The target is a minor tail protein from a marine sediment metagenome. Its binding site consists mostly of strands and loops, where a 66-residue minibinder pairs two strands of its own and rests a helix.

Target sequence: MAKGDLTVFEEFALDIGSKLHQLDTDTHKLALIQTAAETGAVVATNASPTWGDFSAAEVASGNGYATGGETVASTALTEAAGVAKFDGADVTWSQNASGFTNARSAILYSSTATSSNAICYVDLGSSNVSLQDGDITVAWNASGILTITVS

Starting binder: MILIDVFYSYVFDYKGGKLKEFDGDEEEAVTAYRSLKKKGTKTSPELLKALKEYIEENYEDFELDD

All structures and binding outcomes here are computed predictions, not laboratory measurements. Substitutions are always in the binder, and each variant is built on and compared with the current lead, initially the starting design.

## Variant 1

Problem: Ile4 packs against target Phe12 and Ala13, and Tyr10 hydrogen-bonds to target Asn141. What do Ile4 to Phe and Tyr10 to Phe do?

Solution: Predicted binding is weaker, with no reliable pose. Added bulk at position 4 or the missing hydroxyl at 10 could be responsible.

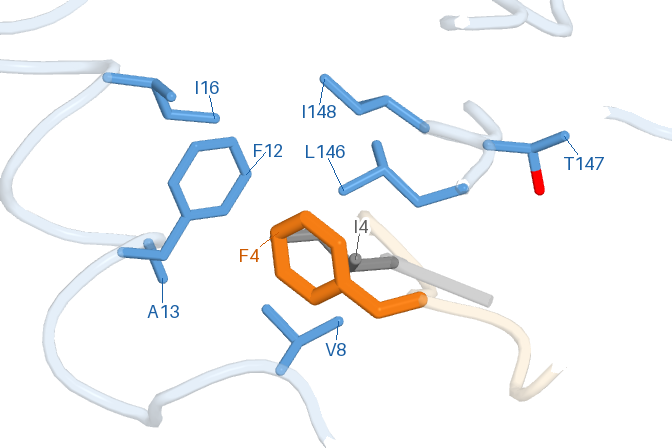
Ile4 to Phe near target Phe12 and Ala13, with the old side chain gray, the new orange and the target blue. Here and below, any dashes link polar atoms that lie close in one sampled model; the text follows the consensus of the predictions, so the two can differ.

## Variant 2

Problem: Binder Phe12 pairs backbones with target Thr137, and Ser35 hydrogen-bonds to target Ala142. What about Phe12 to Lys with Ser35 to Tyr?

Solution: This variant is less likely to bind, by the model. Its placement is uncertain, so contacts cannot explain why.

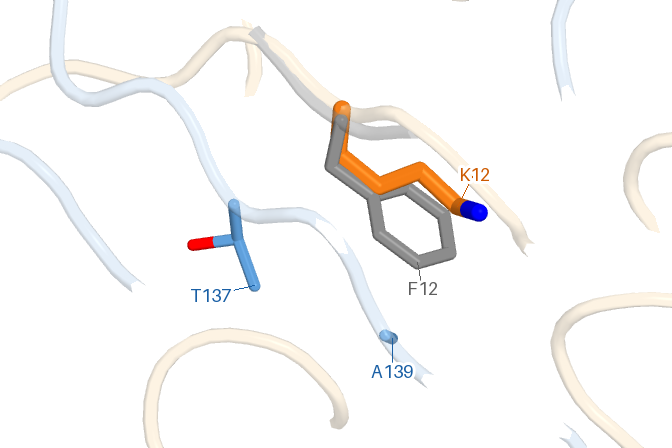
Phe12 to Lys beside target Thr137 and Ala139.

## Variant 3

Problem: Asp5 pairs backbones with target Thr147, and Val11 touches target Lys3 and Leu124. How do Asp5 to Pro and Val11 to Ile fare?

Solution: Predicted binding weakens, and no clear pose emerges. Proline lacks an amide hydrogen and may disrupt strand pairing.

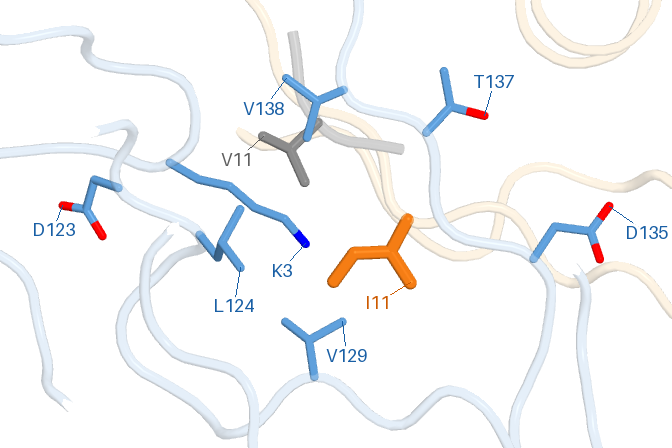
Val11 to Ile, overlaid on the earlier pose, near target Lys3, Leu124 and Val138.

## Variant 4

Problem: Ser9 contacts target Gly4 and Trp140, while Tyr14 contacts target Asp135 and Thr137. What follows from Ser9 to Arg and Tyr14 to Leu?

Solution: The model predicts weaker binding and cannot settle on a pose. Arginine may be too large for the space beside target Trp140.

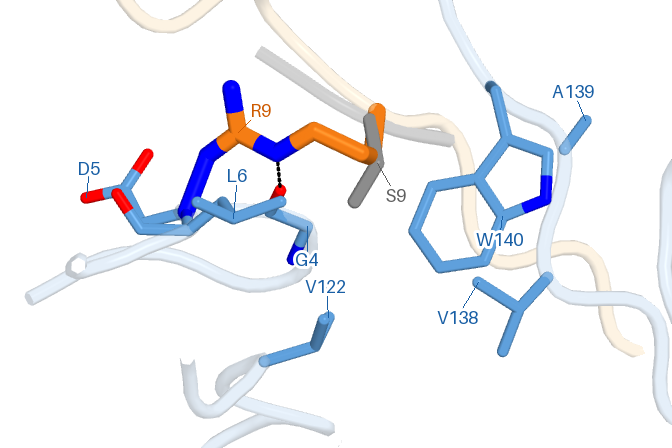
Ser9 to Arg among target Gly4, Leu6 and Trp140.

## Variant 5

Problem: Asp13 and Lys39 form salt bridges with target Lys3 and Asp90, respectively. What happens with Asp13 to Lys and Lys39 to Tyr?

Solution: Binding is less likely, by the model, and the pose is unresolved. Removing both charge pairs is a plausible cause.

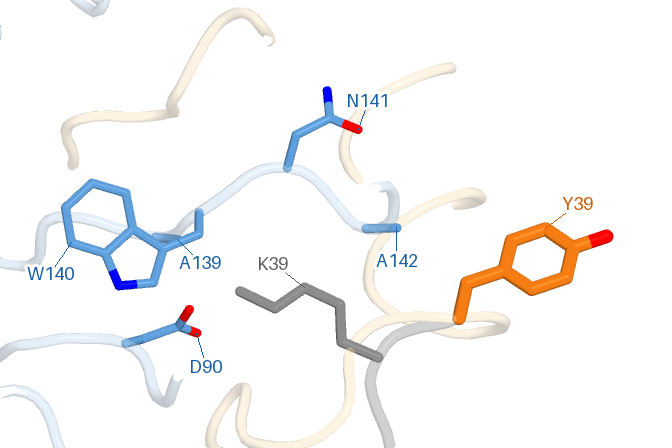
Lys39 to Tyr near target Asp90 and Trp140.

## Variant 6

Problem: In a binder loop, Tyr8 lies along target Lys3, Gly4 and Asp5, and the Ser9 hydroxyl bonds to target Gly4. What do Tyr8 to Gln and Ser9 to Val bring?

Solution: Predicted binding is much stronger, making this the current lead. Val9 keeps a backbone bond to target Gly4 and adds packing against target Leu6 and Val122, while Gln8 loses touch with target Asp5. Filling a hydrophobic pocket probably helps, though neither substitution is tested alone.

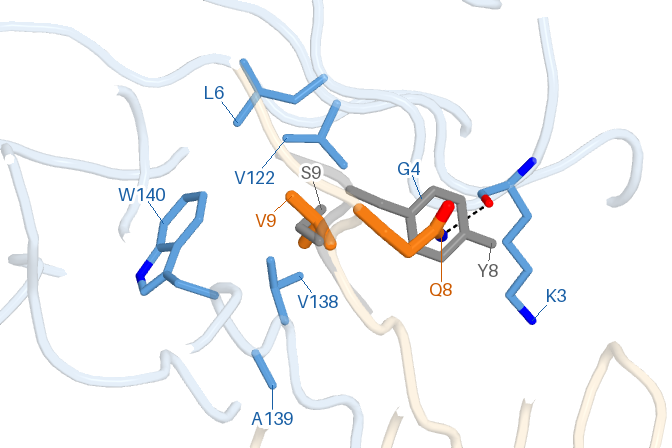
Tyr8 to Gln and Ser9 to Val near target Gly4, Leu6, Val122 and Trp140.

## Variant 7

Problem: Val6 touches target Leu6, and Phe7 covers target Asn141, Ser143, Leu146 and Thr147. What about Val6 to Arg with Phe7 to Leu?

Solution: Modelled binding is far weaker, without a dependable pose. Both changes may cost the loop nonpolar packing.

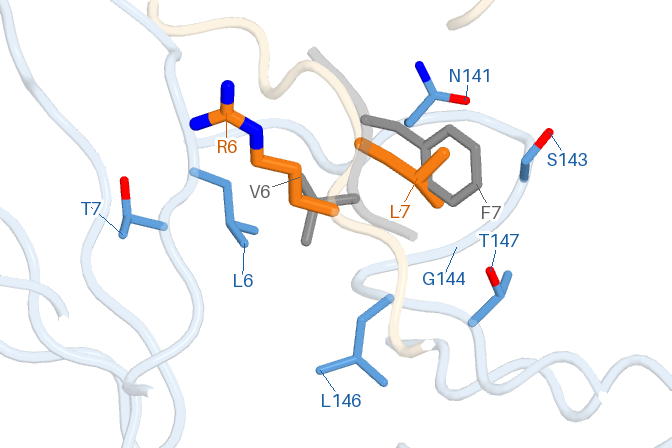
Val6 to Arg and Phe7 to Leu near target Leu6, Asn141 and Leu146.

## Variant 8

Problem: On the binder's helix, Ser35 bonds to the backbone of target Ala142, and Leu36 only grazes the target. How do Ser35 to Ala and Leu36 to Tyr fare?

Solution: Predicted binding is weaker. Tyr36 gains hydrogen bonds to target Ala139 and Trp140, but Ala35 loses its bond, and binder Lys38, Lys39 and Thr43 shed contacts. The losses seem to outweigh the gains.

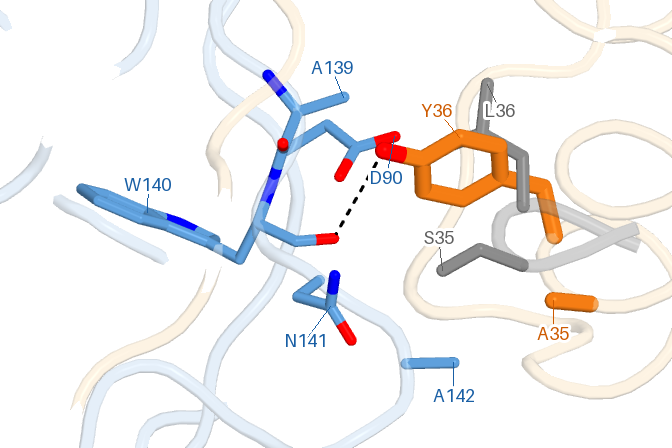
Ser35 to Ala and Leu36 to Tyr beside target Ala139, Trp140 and Ala142.

## Variant 9

Problem: Met1 pairs backbones with target Ser151, and Thr43 hydrogen-bonds to target Asp90. What do Met1 to Leu and Thr43 to Val change?

Solution: The model rates binding less likely. Leu1 keeps the pairing, but valine has no hydroxyl for target Asp90, which may explain the decline.

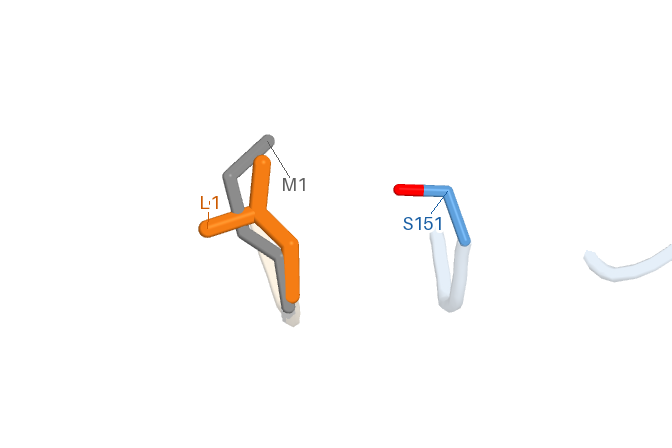
Met1 to Leu beside target Ser151.

## Variant 10

Problem: Phe7 reaches from target Asn141 to Thr147, and Lys20 bonds to the backbone of target Asp133. What follows from Phe7 to Leu and Lys20 to Ile?

Solution: Much weaker binding is predicted. Leu7 no longer packs against target Leu146 and Thr147, and Ile20 loses the hydrogen bond. Either loss could matter.

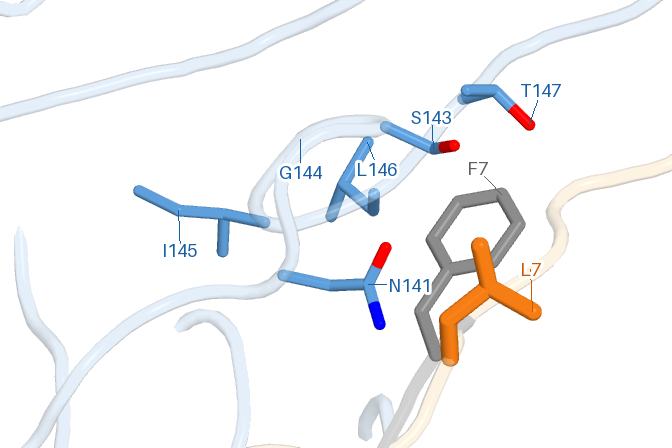
Phe7 to Leu near target Asn141, Ser143 and Leu146.

## Variant 11

Problem: Phe7 covers that same patch, and Ser35 bonds to target Ala142. What happens with Phe7 to Asn and Ser35 to Ala?

Solution: By the model, this variant is far less likely to bind. Asn7 packs only against target Asn141, and the bond from position 35 disappears. A small amide probably cannot replace the ring's broad surface.

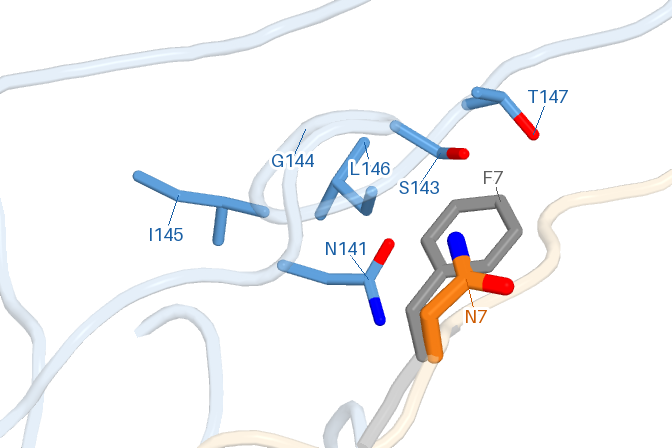
Phe7 to Asn near target Asn141, Leu146 and Thr147.

## Variant 12

Problem: Leu3 pairs backbones with target Thr149, and Val9 sits among target Leu6, Val122 and Trp140. What about Leu3 to Ile with Val9 to Ile?

Solution: Predicted binding is much weaker. The contacts are unchanged and do not explain it, though an extra carbon might crowd the pocket.

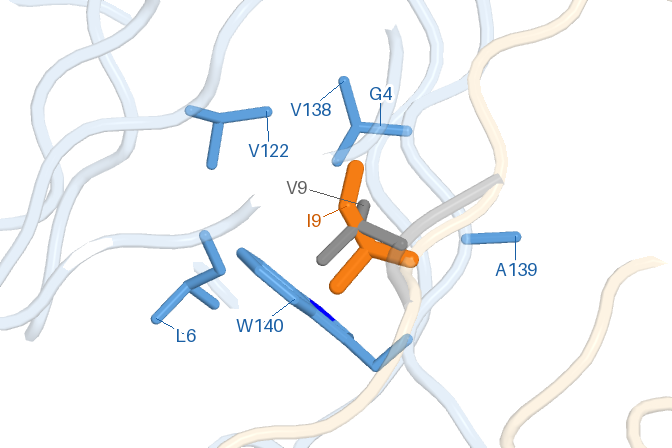
Val9 to Ile among target Leu6, Val122 and Trp140.

## Variant 13

Problem: Binder Phe12 rests on target Ala139, while Lys15 brushes target Asp133 and Gly134. How do Phe12 to His and Lys15 to Asn fare?

Solution: Binding becomes far less likely, by the model. His12 keeps its backbone pairing but loses the packing, suggesting that a larger, less polar ring suits this spot.

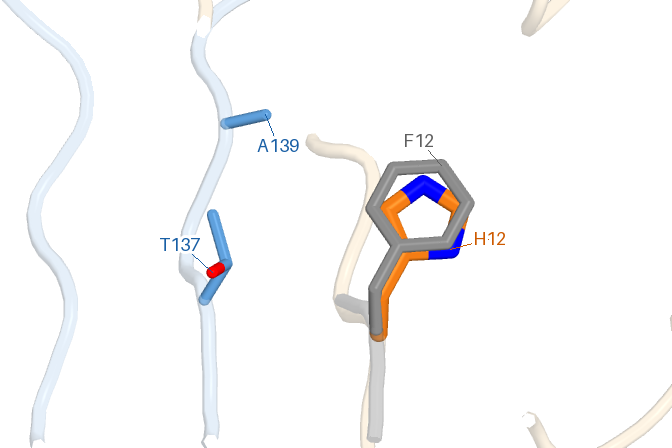
Phe12 to His beside target Thr137 and Ala139.

## Variant 14

Problem: Tyr14 contacts target Asp135 and Thr137, and Lys39 forms a salt bridge with target Asp90. What do Tyr14 to Lys and Lys39 to Arg do?

Solution: The model predicts much stronger binding, and both join the current lead. Lys14 forms a salt bridge with target Asp135. Arg39 bridges target Asp87 and Asp90 and bonds to the backbone of target Gly88. Better charge pairing is the likely reason, though each substitution's share is unknown.

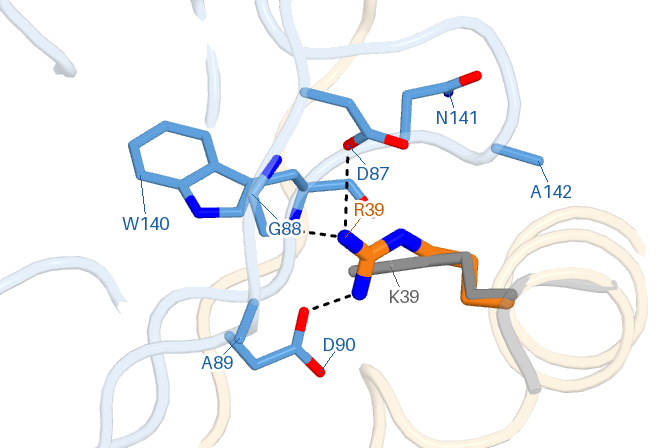
Lys39 to Arg near target Asp87, Gly88 and Asp90.

## Variant 15

Problem: Phe7 covers the patch around target Leu146, and Arg39 engages target Asp87 and Asp90. What follows from Phe7 to Met and Arg39 to Phe?

Solution: Computed binding is far weaker, with no trustworthy pose. Losing the ring at 7 and the charge at 39 may both contribute.

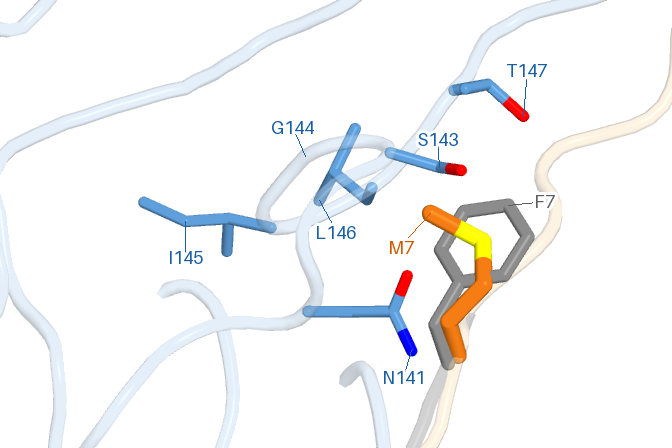
Phe7 to Met near target Asn141, Ser143 and Leu146.

## Variant 16

Problem: Val11 touches target Lys3 and Leu124, and Lys42 forms a salt bridge with target Asp87. What happens with Val11 to Ile and Lys42 to Tyr?

Solution: Predicted binding is stronger, and this becomes the current lead. Ile11 also reaches target Val138. Tyr42 trades the salt bridge for packing against target Ser74 and Asp87 and a hydrogen bond to that serine's backbone. Broader packing probably helps, which also points to proline as the trouble in variant 3.

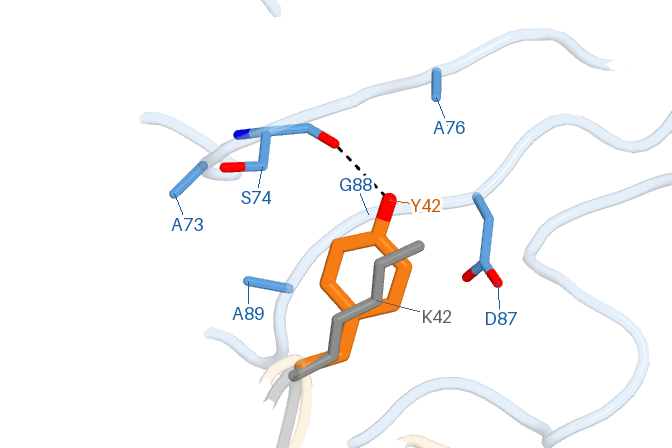
Lys42 to Tyr near target Ser74, Asp87 and Ala89.

## What this target wants

Variant 16 is the best design overall, with predicted binding much stronger than at the start. It carries Gln8, Val9, Ile11, Lys14, Arg39 and Tyr42.

Final binder: MILIDVFQVYIFDKKGGKLKEFDGDEEEAVTAYRSLKKRGTYTSPELLKALKEYIEENYEDFELDD

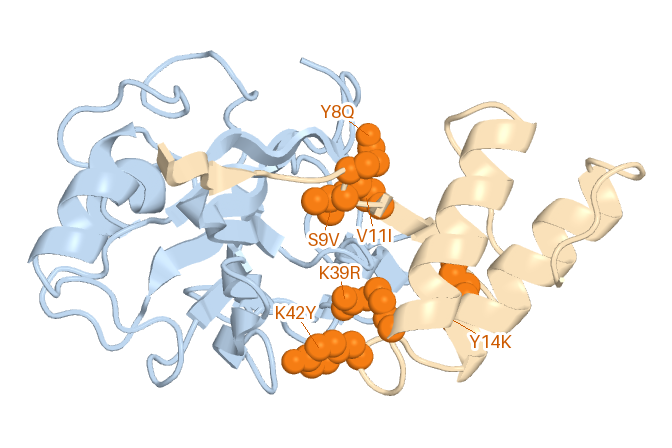
The final complex, with the target pale blue, the binder pale orange and changed side chains as orange spheres.

The predictions favor a framework of backbone pairing: binder positions 1, 3 and 5 with target Ser151, Thr149 and Thr147, and positions 10, 12 and 14 with target Ala139, Thr137 and Asp135.

For packing, they favor phenylalanine at binder positions 7 and 12, compact valine at 9, isoleucine at 11 and tyrosine at 42. The target's aspartates suit positive side chains at 14 and 39, while small hydroxyl-bearing residues at 35 and 43 supply hydrogen bonds.

The model disfavors proline in a paired strand, residues larger than valine at 9, aromatics at 39 and losing the ring at 7. Because substitutions come in pairs, each of these preferences remains an inference.